# A nanobody against a cellulose binding domain-containing protein

The target, a cellulose binding domain-containing protein from Pseudomonadota: SRGAGHNISIRVITDSEWNAGSCKHVQVTNTGSSPSTWSVTLQIKGQIQSLWSANWSQNGDTLTASGLDWNKTLAPNGVTEFGFCTAY

The starting binder, a 122-residue nanobody: QWQLVESGGGLVQAGGSLRLSCTASGFTVSTYDMGWYRQTAGNEREWVAFILRSGMILYADSVKGRFTISRDNAKNTVYLQMNSLKPEDTAVYYCAARFQSSSNTGKAKNYWGQGTPVTVSS

Computed backbone of the complex, before any changes:
Amino acid sequence: SRGAGHNISIRVITDSEWNAGSCKHVQVTNTGSSPSTWSVTLQIKGQIQSLWSANWSQNGDTLTASGLDWNKTLAPNGVTEFGFCTAY
Amino acid sequence: QWQLVESGGGLVQAGGSLRLSCTASGFTVSTYDMGWYRQTAGNEREWVAFILRSGMILYADSVKGRFTISRDNAKNTVYLQMNSLKPEDTAVYYCAARFQSSSNTGKAKNYWGQGTPVTVSS
Repeated sequence: SRGAGHNISIRVITDSEWNAGSCKHVQVTNTGSSPSTWSVTLQIKGQIQSLWSANWSQNGDTLTASGLDWNKTLAPNGVTEFGFCTAY
Repeated sequence: QWQLVESGGGLVQAGGSLRLSCTASGFTVSTYDMGWYRQTAGNEREWVAFILRSGMILYADSVKGRFTISRDNAKNTVYLQMNSLKPEDTAVYYCAARFQSSSNTGKAKNYWGQGTPVTVSS
């Protein structure tokens, strides 16, 4: 899983996983030296059942997510997050 | 049926404090991103503070250090403590619960309270 856009990095953390699904959250970091808005694309397993703290779309295994009004702009070294649960 | 009921608004002198409350029914506040927006006449609602379902808290730059958002899960209520109020904080304050509208494409949508007016006099 890789972040889109220059100076945006992501870290995907699995919070729980079972036979029929998982819940995860994604830490989004601005590694650049100026404020930036974020949008990320990552590969996921299963169909999104719920997602919070972002706008999103899923096409097949590909999740695209972007920030909301209150978390889309990150200061340098700023971190935000979003989370989701999928069903396999 | 989902409801958000706001209270605590009113008239206050600059430098004063108010505590806004938002009590939810029909859902549990800890399972959603919850927050506060404000709106002045002729302008769009702008976010003020959010507490995410994870407990992460975010503030708009204009209120950092003066406003505190908190959540009381036992009372199913979110609070906004507003200290050191300034005339520019005058607005109608709205509680919001952020939820996904459904399908394989999710635009985040707010479920809104009816708003509580706050006036800060100089």

The site spans strands and loops of the target. The strands present Asp15, His25, Trp52, Trp56 and Glu81, among others, while the loops include Ser53, Asp69 and Trp70. Numbering runs sequentially along each chain, without an antibody scheme.

Every structure and binding verdict here comes from prediction, and none has been measured. Each candidate is built on the current lead, initially the starting binder, and compared with it.

## CDR1 and CDR2

Q: Is D33Y, in CDR1, enhancing, neutral or detrimental for affinity?

A: Detrimental, by prediction. Neither this candidate nor the starting binder docks convincingly, so contacts cannot explain the difference.

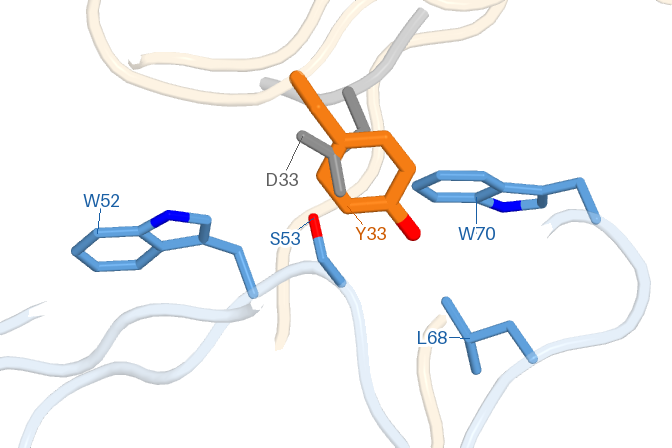
D33Y, with the old side chain gray, the new one orange, and target Trp52, Ser53, Leu68 and Trp70 blue. Here and below, any dashes link polar atoms that lie close in one sampled model; the description keeps to bonds found in a majority of the models.

Q: Does D33Y+R53L tend to improve or spoil binding?

A: It tends to spoil predicted binding. Even with leucine replacing arginine in CDR2, the binder has no reliable placement.

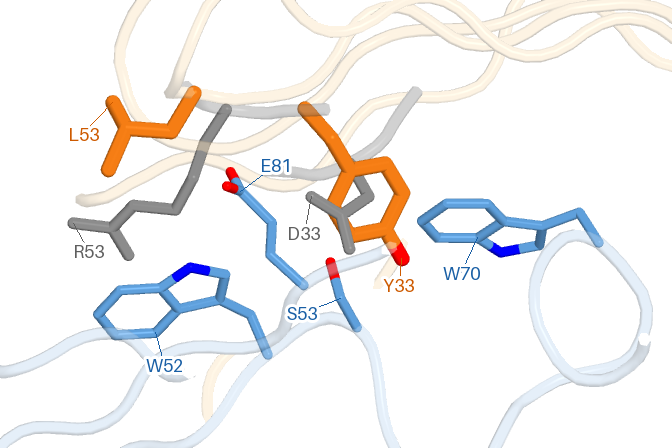
D33Y+R53L with target Trp52, Ser53, Trp70 and Glu81.

Q: Would R53W+S54G help or hurt the interaction?

A: Help, in the model, and this becomes the current lead. The binder now docks, with its Trp53 against target His25, Trp52, Ser53, Glu81, Phe82 and Gly83. Binder Gly54 makes no lasting contact. The broad indole plausibly suits this partly aromatic patch, though this candidate cannot separate the two mutations.

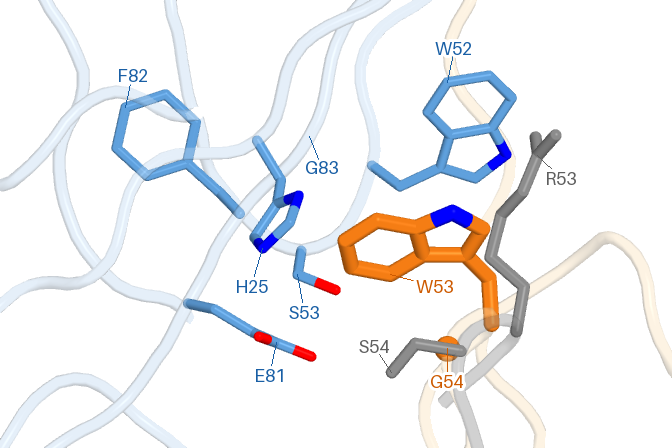
R53W+S54G with target His25, Trp52, Glu81 and Phe82.

Q: Does D33H+W53Y damage the interface?

A: Yes, predicted binding suffers badly. The binder gives up both the indole and Asp33, which hydrogen-bonds to the backbone and side chain of target Ser53, and its placement becomes uncertain. Either mutation could be responsible.

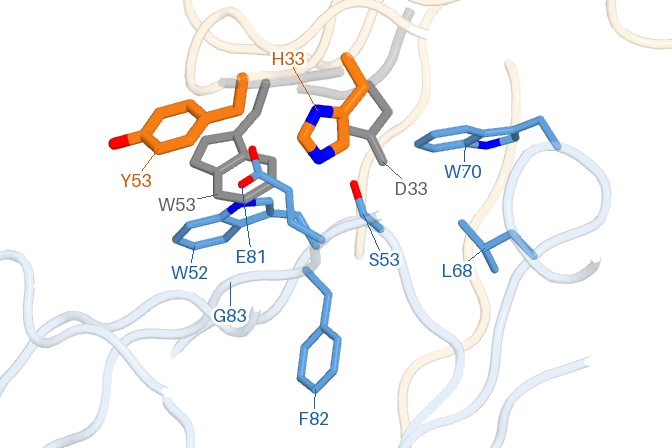
D33H+W53Y with target Trp52, Ser53, Trp70 and Phe82.

## CDR3 and its neighboring loops

Q: How would you classify N110E: enhancing, neutral or detrimental?

A: Enhancing, as computed, so it joins the current lead. This CDR3 position only grazes target Trp70, before and after. Elsewhere, binder Gln100 shifts from target Leu51 to Ser50 and Trp52, and binder Ser101 gains a backbone-to-backbone hydrogen bond with target Leu51. The benefit may come indirectly, through how the loop sits.

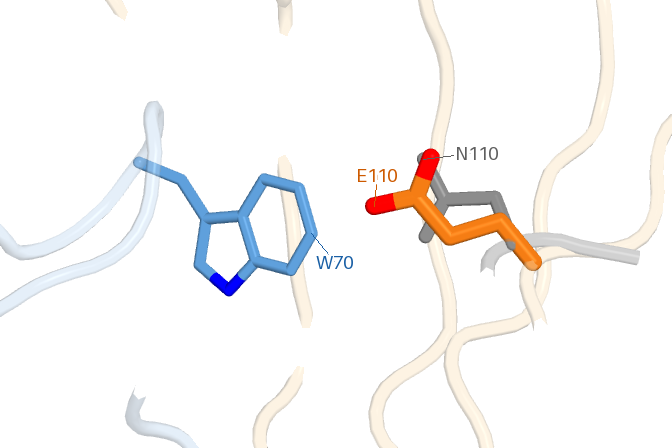
N110E with target Trp70.

Q: Is L52V+G106F likely to improve binding or spoil it?

A: It is expected to spoil it severely. In the current lead, binder Leu52 skims the surface around target Ser53, Trp70 and Glu81, and binder Gly106 brushes target Asn55 and Trp56. Shortening one while enlarging the other leaves no credible docking, which such light contacts hardly explain.

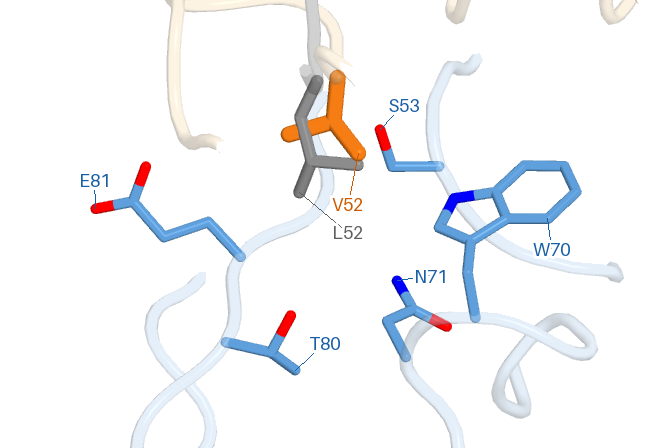
L52V with target Ser53, Trp70, Asn71, Thr80 and Glu81.

Q: Would W53R help or hurt?

A: Hurt, according to the prediction. Arginine keeps only target Trp52 from the patch that tryptophan covers. The backbone hydrogen bonds from binder Thr31 to target Trp52 and from binder Ser101 to target Leu51 also disappear. This isolates position 53 and suggests that a flexible, charged chain is a poor substitute for a wide ring.

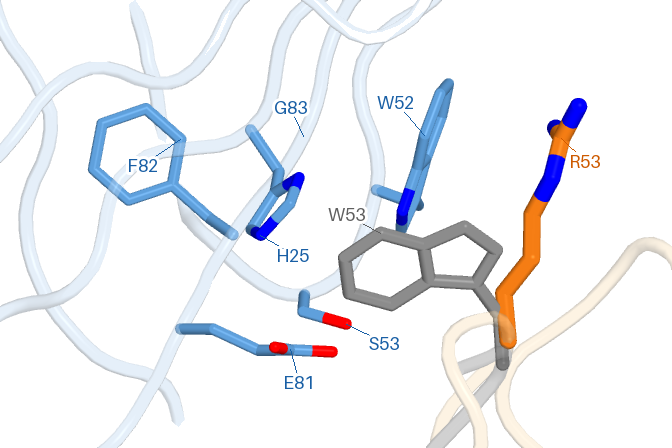
W53R with target His25, Trp52, Glu81 and Phe82.

Q: Can you tell whether A108T damages the interface?

A: Yes, modelled binding suffers greatly. Binder Ala108 has no consistent contact, and threonine adds only a faint touch on target Ala54. Meanwhile, binder Ser101 loses its hydrogen bonds to target Leu51 and Trp56. The branched side chain may push CDR3 out of position.

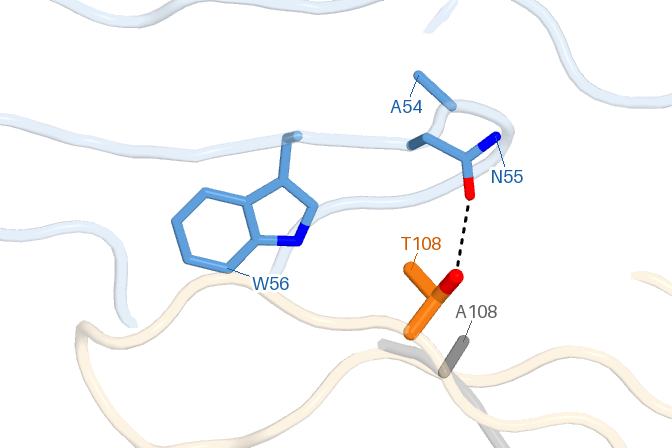
A108T with target Ala54, Asn55 and Trp56.

## Around target Ser53 and Trp70

Q: Is D33H alone enhancing, neutral or detrimental?

A: Strongly detrimental, by prediction. Binder Asp33 nestles against target Ser53 and hydrogen-bonds to it, whereas histidine leaves the binder without a dependable pose, even with its Trp53 intact. Tyrosine also fares worse here, so a small hydrogen-bond acceptor seems to fit better than a ring.

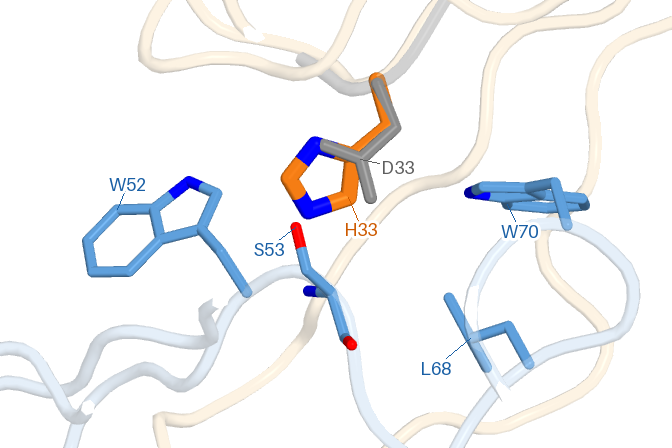
D33H overlaid on the current lead's pose, with target Trp52, Ser53, Leu68 and Trp70.

Q: Does L58S, in CDR2, tend to improve or spoil binding?

A: It tends to spoil computed binding. Leucine rests against target Trp70 and Asn71. Serine still touches Trp70 and adds a hydrogen bond to its backbone, but binder Thr31, Trp47 and Arg98 lose theirs to target Trp52, Asp69 and Asn55, respectively. The new bond apparently cannot repay those losses.

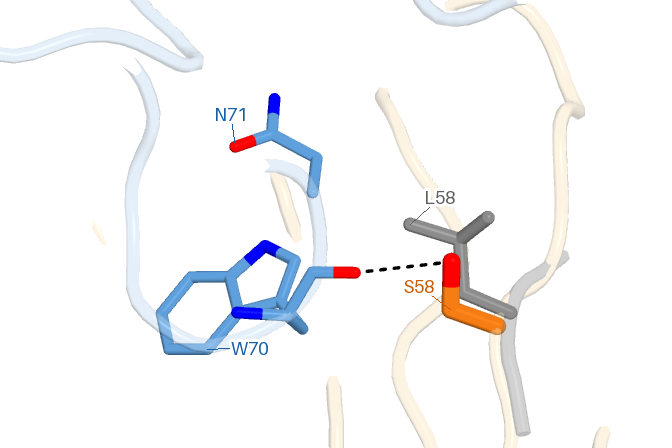
L58S with target Trp70 and Asn71.

Q: Would F50Y help or hurt the interaction?

A: Hurt, and heavily, in the model. Binder Phe50 lies against target Trp70, while the tyrosine version cannot be placed with confidence. Perhaps the added hydroxyl finds neither room nor a polar partner.

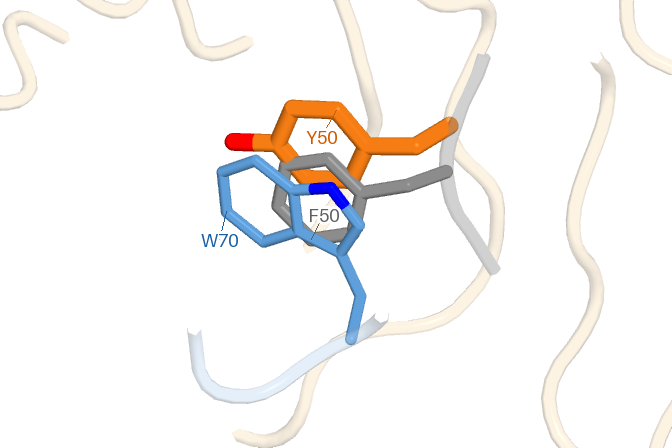
F50Y with target Trp70.

## Along the target's strands

Q: Does M56I+S103T damage the interface?

A: Yes, predicted binding falls sharply. In the current lead, binder Met56 lies across target Thr80 and Glu81, and binder Ser103 just reaches target Trp56. With both replaced, no clear binding mode emerges. Each mutation adds branching near the backbone, which may be awkward, but neither is tested alone.

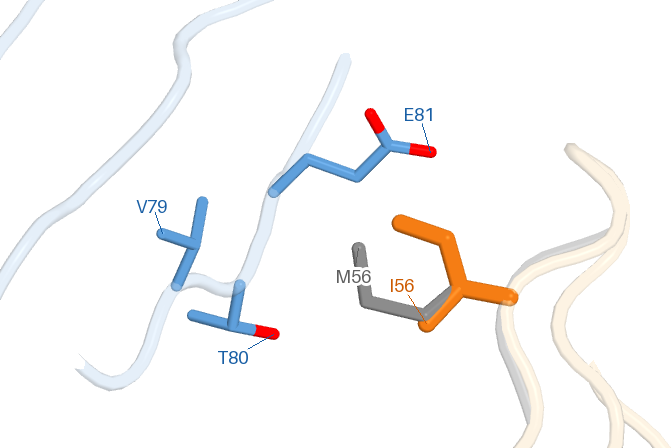
M56I overlaid on the current lead's pose, with target Val79, Thr80 and Glu81.

Q: Would you call G106V enhancing, neutral or detrimental?

A: Highly detrimental, as modelled. Binder Gly106 makes only glancing contact with target Asn55 and Trp56, yet valine makes the docking unreliable. CDR3 may need glycine's small size or backbone freedom, which would also fit the L52V+G106F result.

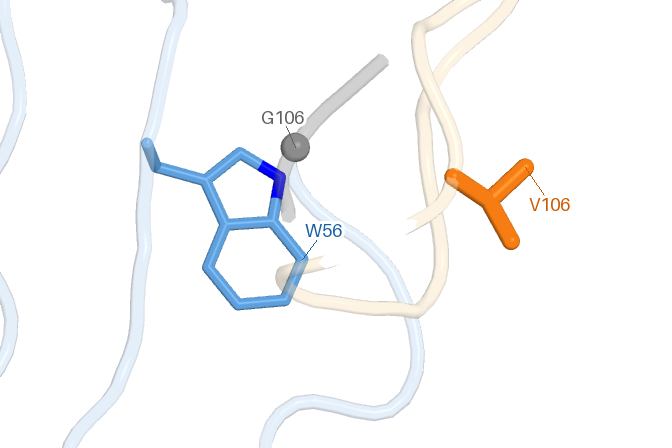
G106V overlaid on the current lead's pose, with target Trp56.

Q: Should we expect G54R to improve or spoil binding?

A: It is predicted to improve it greatly, and it enters the current lead. Where glycine scarcely meets target Glu81, arginine forms salt bridges with target Asp15 and Glu81, hydrogen-bonds to target His25, and leans against both His25 and Glu81. Its length and positive charge appear well matched to this acidic spot.

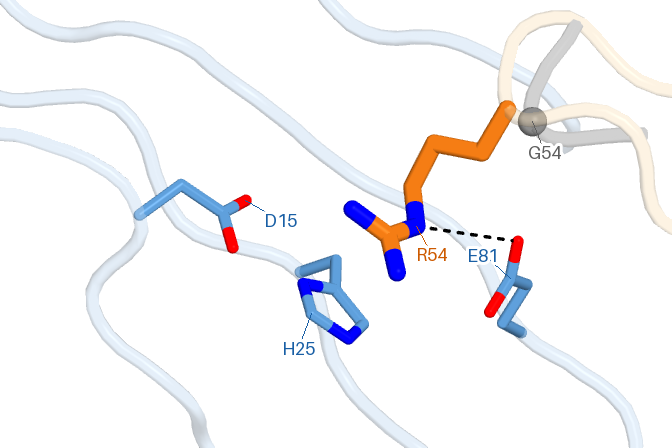
G54R with target Asp15, His25 and Glu81.

Q: With binder Arg54 in place, would W53R help or hurt?

A: Hurt, by a large predicted margin. Packing at this position again shrinks to target Trp52 alone, and binder Thr31 and Gln100 lose contacts with that residue. Target Trp70 trades binder Tyr37 for Asp33 and Leu52. The neighboring arginine does not seem to make the indole dispensable.

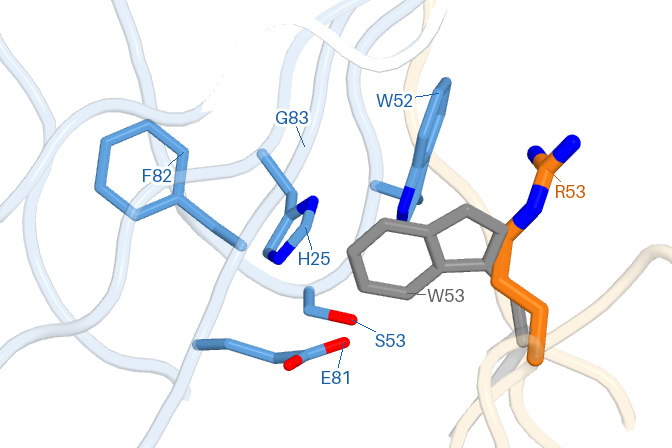
W53R with target His25, Trp52, Ser53, Glu81, Phe82 and Gly83.

Q: Does L52F+S102Y damage the interface?

A: Yes, binding is expected to suffer. Both rings make firmer contact than the residues they replace: binder Phe52 with target Ser53, Trp70 and Glu81, and binder Tyr102 with target Ser50. However, binder Asp33 shifts its packing from target Ser53 to Trp70, which loses binder Tyr37. Added bulk at either position may disturb the existing fit.

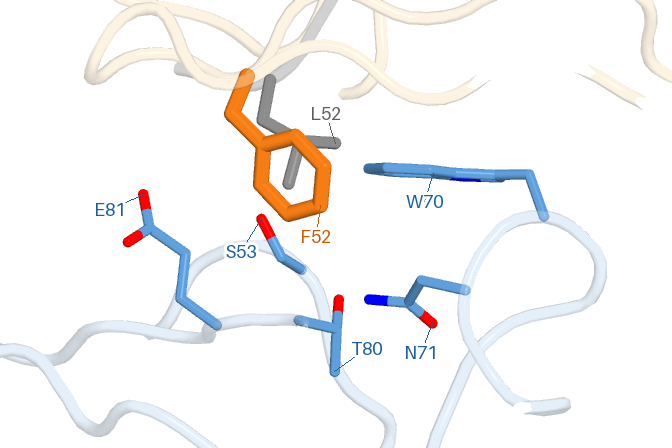
L52F with target Ser53, Trp70, Asn71, Thr80 and Glu81.

## The whole interface

The best design carries R53W+S54R+N110E relative to the start. It is predicted to bind far better, with a confidently modelled interface.

Its sequence: QWQLVESGGGLVQAGGSLRLSCTASGFTVSTYDMGWYRQTAGNEREWVAFILWRGMILYADSVKGRFTISRDNAKNTVYLQMNSLKPEDTAVYYCAARFQSSSNTGKAKEYWGQGTPVTVSS

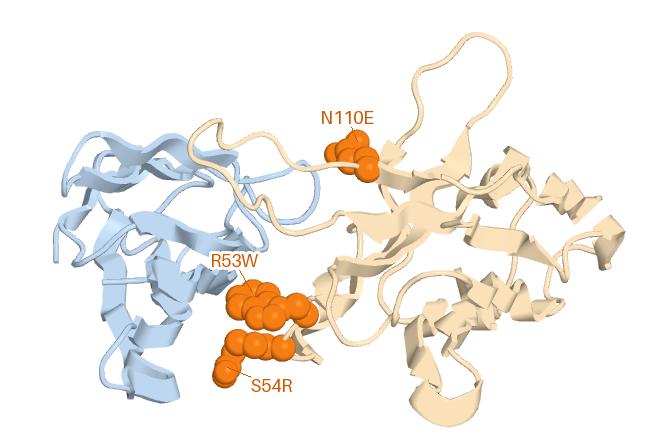
The final complex, with the target pale blue, the binder pale orange, and the side chains changed by R53W+S54R+N110E as orange spheres.

The predictions favor a binder whose CDR2 offers a broad aromatic, Trp53, to the patch around target Trp52 and Phe82, and a long positive side chain, Arg54, to target Asp15 and Glu81. In CDR1, they favor compact Asp33 for hydrogen bonding to target Ser53.

Around target Trp70, the preferred design keeps aromatic and hydrophobic packing from binder Tyr37, Trp47, Phe50 and Leu58, while its Met56 covers target Thr80 and Glu81. In CDR3, Arg98 hydrogen-bonds to target Ala54 and Asn55, and Ser101 to target Leu51 and Trp56. That loop does best with small Gly106 and Ala108 and with Glu110, although they hardly touch the target.

On the binder, the predictions argue against rings at 33, arginine at 53, tyrosine at 50, serine at 58 and branched side chains at 106 or 108. They also caution against gaining a local contact at the cost of hydrogen bonds or packing elsewhere.